A threonine at the end of a short helix sits in the middle of this binding site. With both a methyl group and a hydroxyl, it can accommodate oily and polar neighbours alike. It belongs to our target, a phosphotransferase system EIIB component type 2/3 domain-containing protein from Eubacteriales.

The target sequence is MARAFKILSACGSGIATSSHVATSIRQGMADRGVNVEVRTCGVNEMSGLIDNVKPTIIVSTTSLESVRNVGDIKVMSGVPLLTGIGKNQFFDEMEGYLKSIS

The starting binder, a nanobody of 118 residues, is QVKLEESGGGLVQAGGSLRLSCAASGRTFDLDMMGWFRQTPGKERELVAAIDLGYGDPHYADSVKGRFTISRDNAKSTVYLQMNSLKPEDTAVYYCAAFDLERFSIYWGPGTQVTVSS

The two are predicted to dock like this:
């Protein structure tokens, strides 16, 4: 049974784009044979979810300056998934990183 | 520290045209992309068009390809959306967005209403 990598996706307050980003990640990784679980949250929930979920990657469309426990977790911008510019590079980077640590 | 102001919205008959403008001010040098999103009540904002400010490569949502054109004027820190062959389905609040990828920042304008009557 393949282990799922945990992705935490963050968006700023008042913006309902997080479901689109999460869906894009799930589909893009499925297309590349990488098993992921994607959790979405607002930035104010992030510190608690980092501790509980222990995500492998954080994808963000907002500043994480207020989040103190990001540590060494890989952070990627979700903007290419919103704009459609650079989507393949985003997926190549995510796939490459996840395979390098598996 | 980046402010966006949209203009050009309004009421137009189906088949007509509008040109939206978005002027950016403040620390515009660090921006990587700009674009337009739209939103109807009860739904998420959806991409309409985006443009890379360096290379100028545009991207369009499938629903607007061939009808809308995004362009930029880097000297004025302004992007435009030329909207042709408008349909009632294009009715929405249109938001300008600007993106600083290195700071993980998205700046949004206040939005401008576009209403397309049948």
């Amino acid at each position: 049974m393949a282990r799922a990598f945990k992705i935490l996706s963050a968006c700023g307050s008042g913006i309902a784009t997080s479901s689109h980003v999460a869906t894009s990640i799930r589909q893009g990784m499925a297309d590349r044979g990488v098993n992921v679980e994607v959790r979405t949250c607002g930035v104010n929930e992030m510190s608690g979810l980092i501790d509980n979920v222990k995500p492998t990657i954080i994808v963000s469309t907002t500043s994480l300056e207020s989040v103190r426990n990001v540590g060494d977790i890989k952070v990627m911008s979700g903007v290419p998934l919103l704009t459609g510019i650079g989507k393949n590079q985003f997926f190549d980077e995510m796939e490459g990183y996840l395979k390098s640590i598996s | 520290q980046v402010k966006l102001e949209e203009s050009g919205g309004g009421l137009v008959q189906a088949g007509g045209s509008l040109r939206l403008s978005c002027a950016a001010s403040g620390r515009t040098f660090d921006l990587d992309m700009m674009g337009w999103f739209r939103q109807t009540p009860g739904k998420e904002r959806e991409l309409v068009a985006a443009i890379d400010l360096g290379y100028g490569d545009p991207h369009y949502a499938d629903s607007v390809k061939g009808r809308f054109t995004i362009s930029r004027d880097n000297a004025k820190s302004t992007v435009y959306l030329q909207m042709n062959s408008l349909k009632p389905e294009d009715t929405a609040v249109y938001y300008c967005a600007a993106f600083d990828l290195e700071r993980f920042s998205i700046y949004w304008g206040p939005g401008t209403q576009v209403t397309v009557s049948s």

Numbering runs sequentially along each chain, not by an antibody scheme. Every structure and verdict here comes from computation, with no affinity measured.

The threonine is the target's T83, covered by the binder's M33, L47, A50 and F99. The binder's CDR2 loop lies beside target G84 and I85, while CDR3 reaches target S60 to S63 and V75 to V79. Each candidate makes replacements in the template, meaning the best binder so far.

How does D52G/F99L affect recognition of the target? Predicted recognition suffers badly. In the template, D52 only grazes the target's I85, while F99 rests on its V79 and T83. The candidate has no reliable modelled placement. Losing the aromatic ring might leave a gap, but the glycine could matter too.

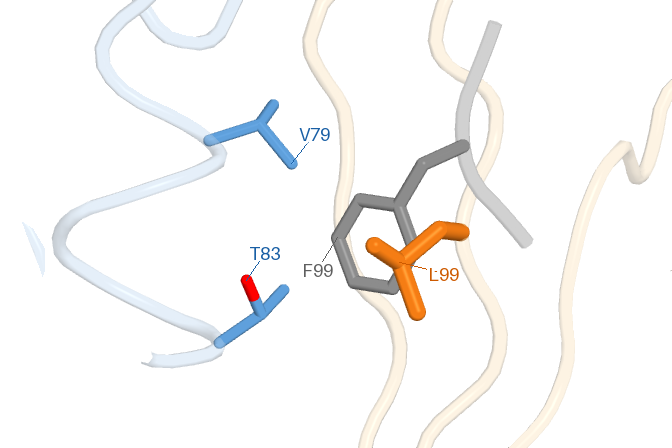
F99L beside target V79 and T83, with the old side chain in gray, the new one in orange and target residues in blue. Throughout, dashed lines are the polar contacts of just the one model drawn; the discussion ignores those that don't recur across predictions.

What is the net effect of F99Y/I106T on binding? A predicted loss. Y99 keeps the ring's contacts with target V79 and T83. Position 106 trades isoleucine's contacts with target T61 and V79 for a hydrogen bond to the T61 backbone. Either the added tyrosine hydroxyl or the lost nonpolar contact could be the cost.

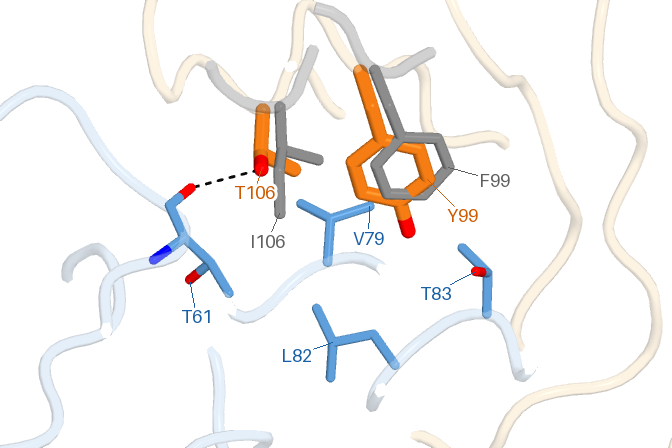
F99Y/I106T with target T61, V79, L82 and T83.

Does the binder attach better after D52P/L101F? No, it is predicted to attach far less well. L101 normally leans on the target's V79, but this candidate finds no convincing position. Proline may constrain CDR2, or phenylalanine may fit poorly where leucine sits.

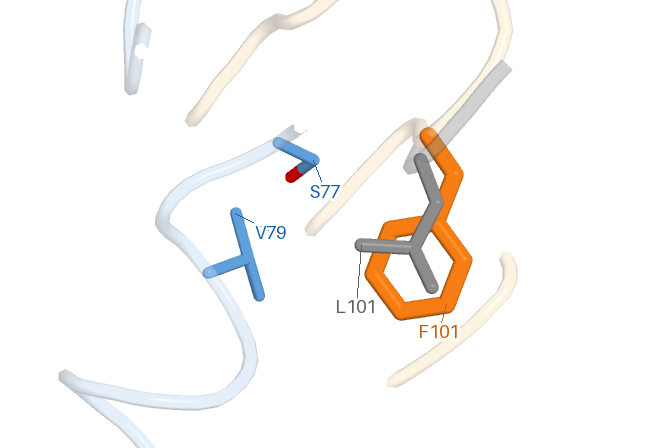
L101F near target S77 and V79.

Is binding better or worse after A50S/D52Y? Much worse, according to the prediction. A50 holds a methyl group against the target's T83, and D52 is at the fringe of its I85. A new hydroxyl at one and a bulky ring at the other are both possible liabilities, and no dependable complex emerges to distinguish them.

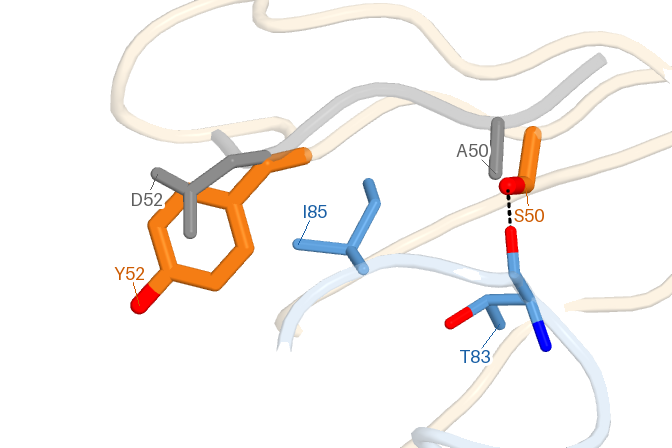
A50S/D52Y beside target T83 and I85.

If M33L/H59R were the only difference, would binding stay the same? No, it is expected to fall sharply. M33 spans the target's T83 and I85, and H59 covers its G84 and I85. The candidate cannot be placed with confidence, perhaps because a branched leucine or a long, charged arginine follows this turn less snugly.

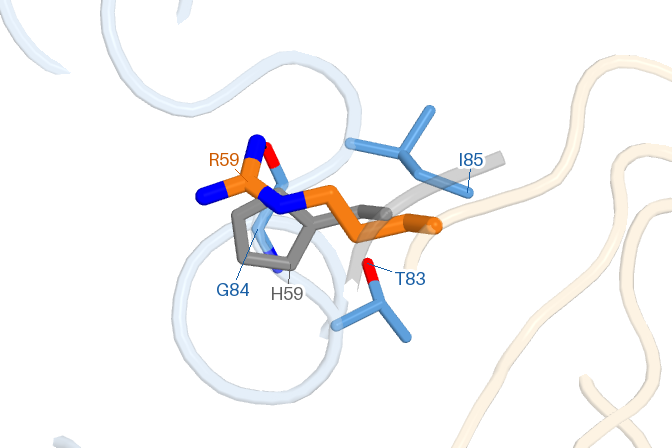
H59R next to target T83, G84 and I85.

What does F99L/L101F do to recognition? Computed recognition deteriorates greatly. Both template residues touch the target's V79, and swapping them leaves the binding arrangement unresolved. The overall composition is unchanged, so where the ring sits seems to matter.

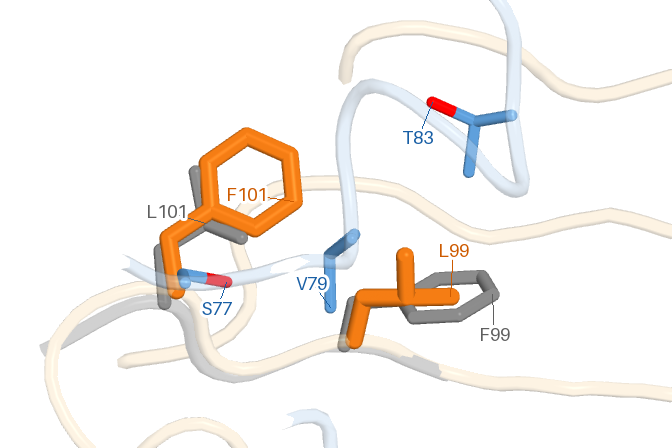
F99L/L101F laid onto the template's pose, with target S77, V79 and T83.

On balance, what does H59Y/I106F do to binding? It brings a predicted loss. Y59 adds target T83 to histidine's contacts with G84 and I85, and F106 adds target T62 to isoleucine's T61 and V79. Both larger residues touch more of the target, so the contacts alone do not explain the decline.

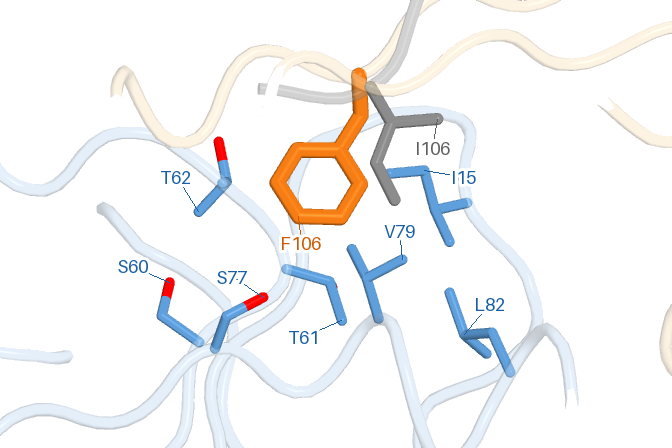
I106F among target I15, S60, T61, T62, S77, V79 and L82.

Does D57R/I106M make the binder attach better? No, modelled attachment is about as before. Position 57 just brushes the target's I85 with either charge. M106 keeps target T61 and exchanges V79 for L82, plausibly one nonpolar contact for another of similar worth. The template remains the starting design.

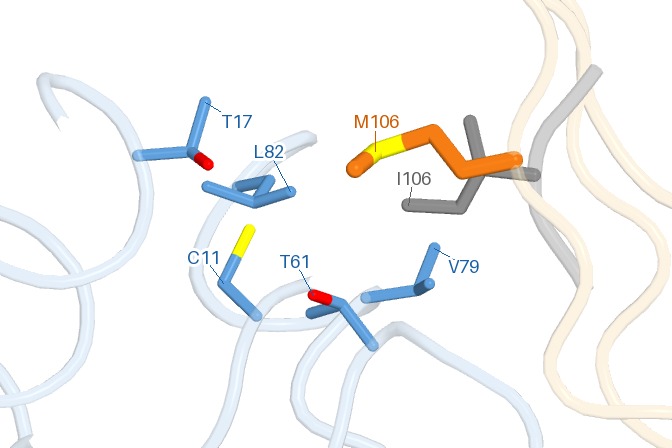
I106M with target C11, T17, T61, V79 and L82.

Would binding be better or worse with D52G/F99V? Far worse, the prediction says. Valine is shorter still than leucine, and may be unable to bridge the target's V79 and T83 as F99 does. No trustworthy placement results, although the accompanying glycine again prevents us from blaming position 99 alone.

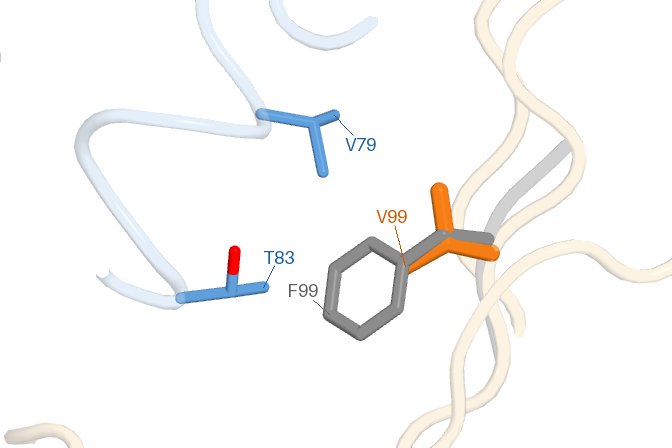
F99V beside target V79 and T83.

With only L101F/F104H changed, would binding hold steady? No, a large decrease is predicted. F104 lies across the target's S60, V75, M76 and S77, with a backbone-to-backbone hydrogen bond to S63. Histidine is more polar and may suit that patch poorly. Then again, this candidate lacks a settled position, like every other one carrying L101F.

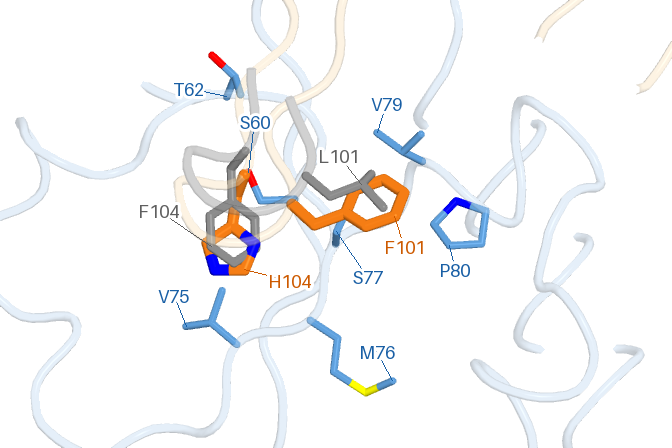
L101F/F104H with target S60, T62, V75, M76, S77, V79 and P80.

How does recognition respond to D52R/F104L? Predicted recognition improves, and this candidate becomes the template. R52 makes real contact with the target's I85, which aspartate only skimmed. L104 gives up target S60, V75 and M76, keeps S77 and gains L64, while its backbone now hydrogen bonds to the backbones of both T62 and S63. A smaller side chain may let the two chains draw closer, though either replacement could supply the gain.

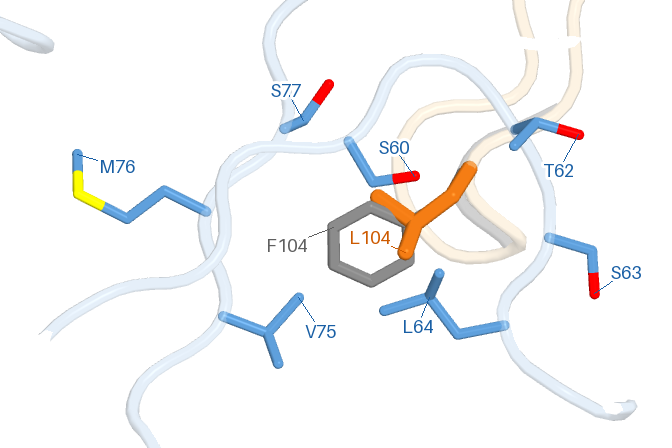
F104L among target S60, T62, S63, L64, V75, M76 and S77.

What is the net result of A50Q/L104W? A large predicted loss in binding. Both replacements add bulk, one against the target's T83 and the other where L104 meets its L64 and S77. Crowding is a reasonable guess, but the modelled complex is too uncertain to show it.

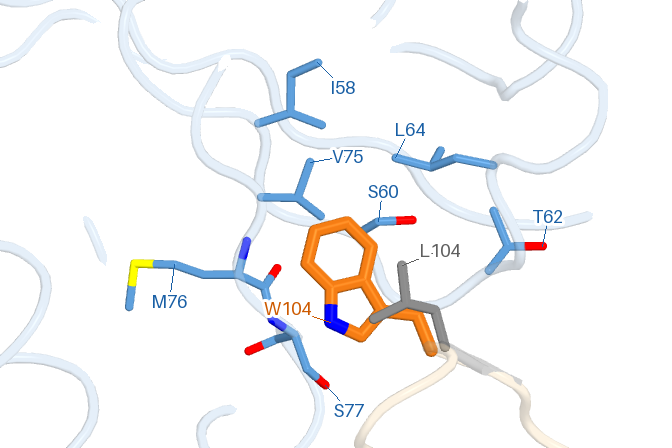
L104W laid onto the template's pose, with target I58, S60, T62, L64, V75, M76 and S77.

Is attachment better after L101M/I106T? Yes, the binder is predicted to attach better, and both replacements join the template. Leucine touches only the target's V79, whereas flexible, unbranched M101 also reaches S77 and P80. T106 again swaps nonpolar contacts for a hydrogen bond to the target's T61 backbone. I106T earlier accompanied a loss alongside F99Y, so its value may depend on its neighbours.

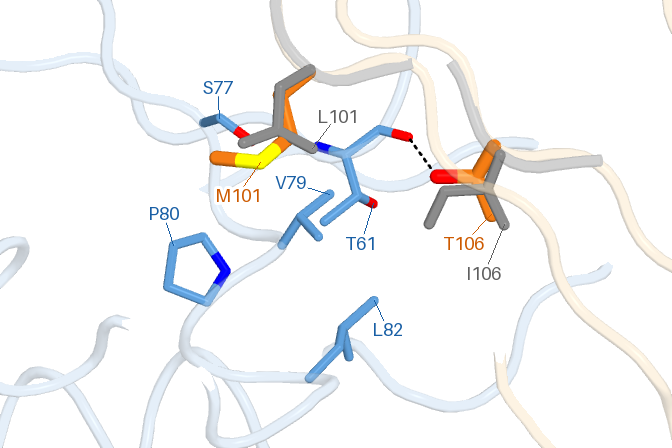
L101M/I106T with target T61, S77, V79, P80 and L82.

Is binding better or worse after R52K/P58L? Neither, it is expected to be similar, and the template stays. K52 lies against the target's I85 as arginine does, suggesting that a long, flexible stem serves in either case. Position 58 is marginal to I85 as proline or leucine.

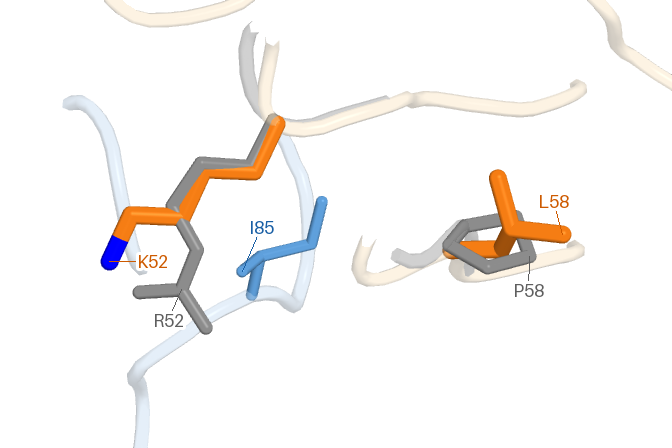
R52K/P58L beside target I85.

Would R52W/H59Y leave binding unchanged? No, computed binding drops steeply. W52 still meets the target's I85, and Y59 still meets its G84 and I85, so the contacts offer no explanation. Larger rings may fit awkwardly here, consistent with the earlier losses involving tyrosine at either position.

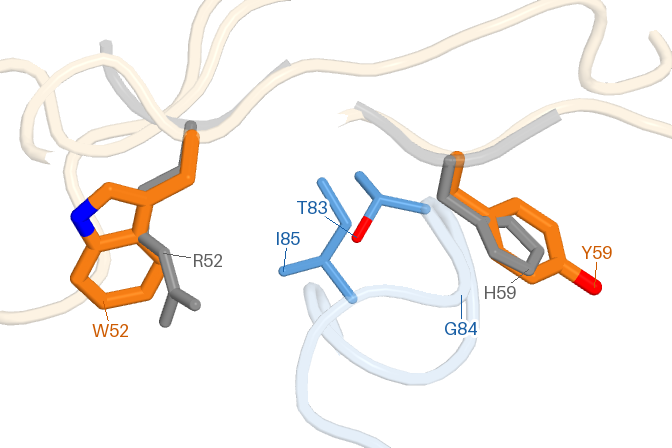
R52W/H59Y next to target T83, G84 and I85.

What happens to recognition with M101L/R103L? It suffers in the prediction, so neither replacement is kept. L101 holds target V79 and P80 but loses S77, and L103 gives up arginine's faint contact with target S63. This supports a role for methionine's reach, without isolating it.

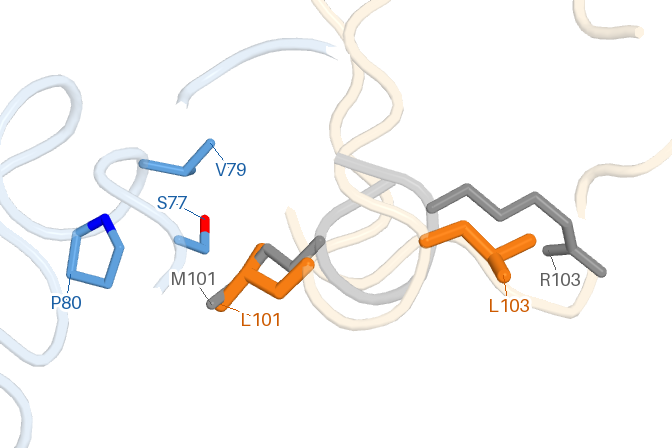
M101L/R103L with target S77, V79 and P80.

The best design overall carries D52R/L101M/F104L/I106T. It is predicted to bind far better than the starting nanobody, with moderate confidence in the modelled interface.

Its sequence is QVKLEESGGGLVQAGGSLRLSCAASGRTFDLDMMGWFRQTPGKERELVAAIRLGYGDPHYADSVKGRFTISRDNAKSTVYLQMNSLKPEDTAVYYCAAFDMERLSTYWGPGTQVTVSS

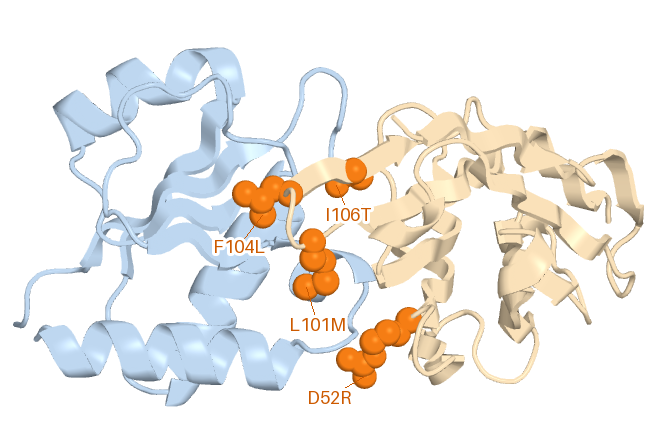
The final complex, with the target in pale blue, the binder in pale orange and side chains that differ from the start as orange spheres.

So what does this target want? The predictions favor a mostly nonpolar cover over its V79, T83 and I85, with phenylalanine at binder position 99, alanine at 50, and M33 and H59 left in place. They favor long, flexible side chains at the edges: arginine or lysine at 52 against target I85, and methionine at 101 across target S77, V79 and P80. Along the target's T61 to S63 loop, they favor hydrogen bonds to the backbone, made by the main chain of a leucine at 104 and by a threonine at 106, although 106 also seems to tolerate methionine.

The binder's framework completes the interface, with F37 on target L82, L47 on T83, W108 on I15, and E44 touching A16 and hydrogen bonding to S19. None of these is varied here.

Because the replacements come in pairs, the warnings are inferences. The predictions argue against shrinking binder position 99, enlarging 50 or 59, or putting glycine, proline or an aromatic ring at 52. They also discourage phenylalanine at 101 and histidine or tryptophan at 104. On this surface, they favor side chains that follow the target's shape over ones that simply add bulk.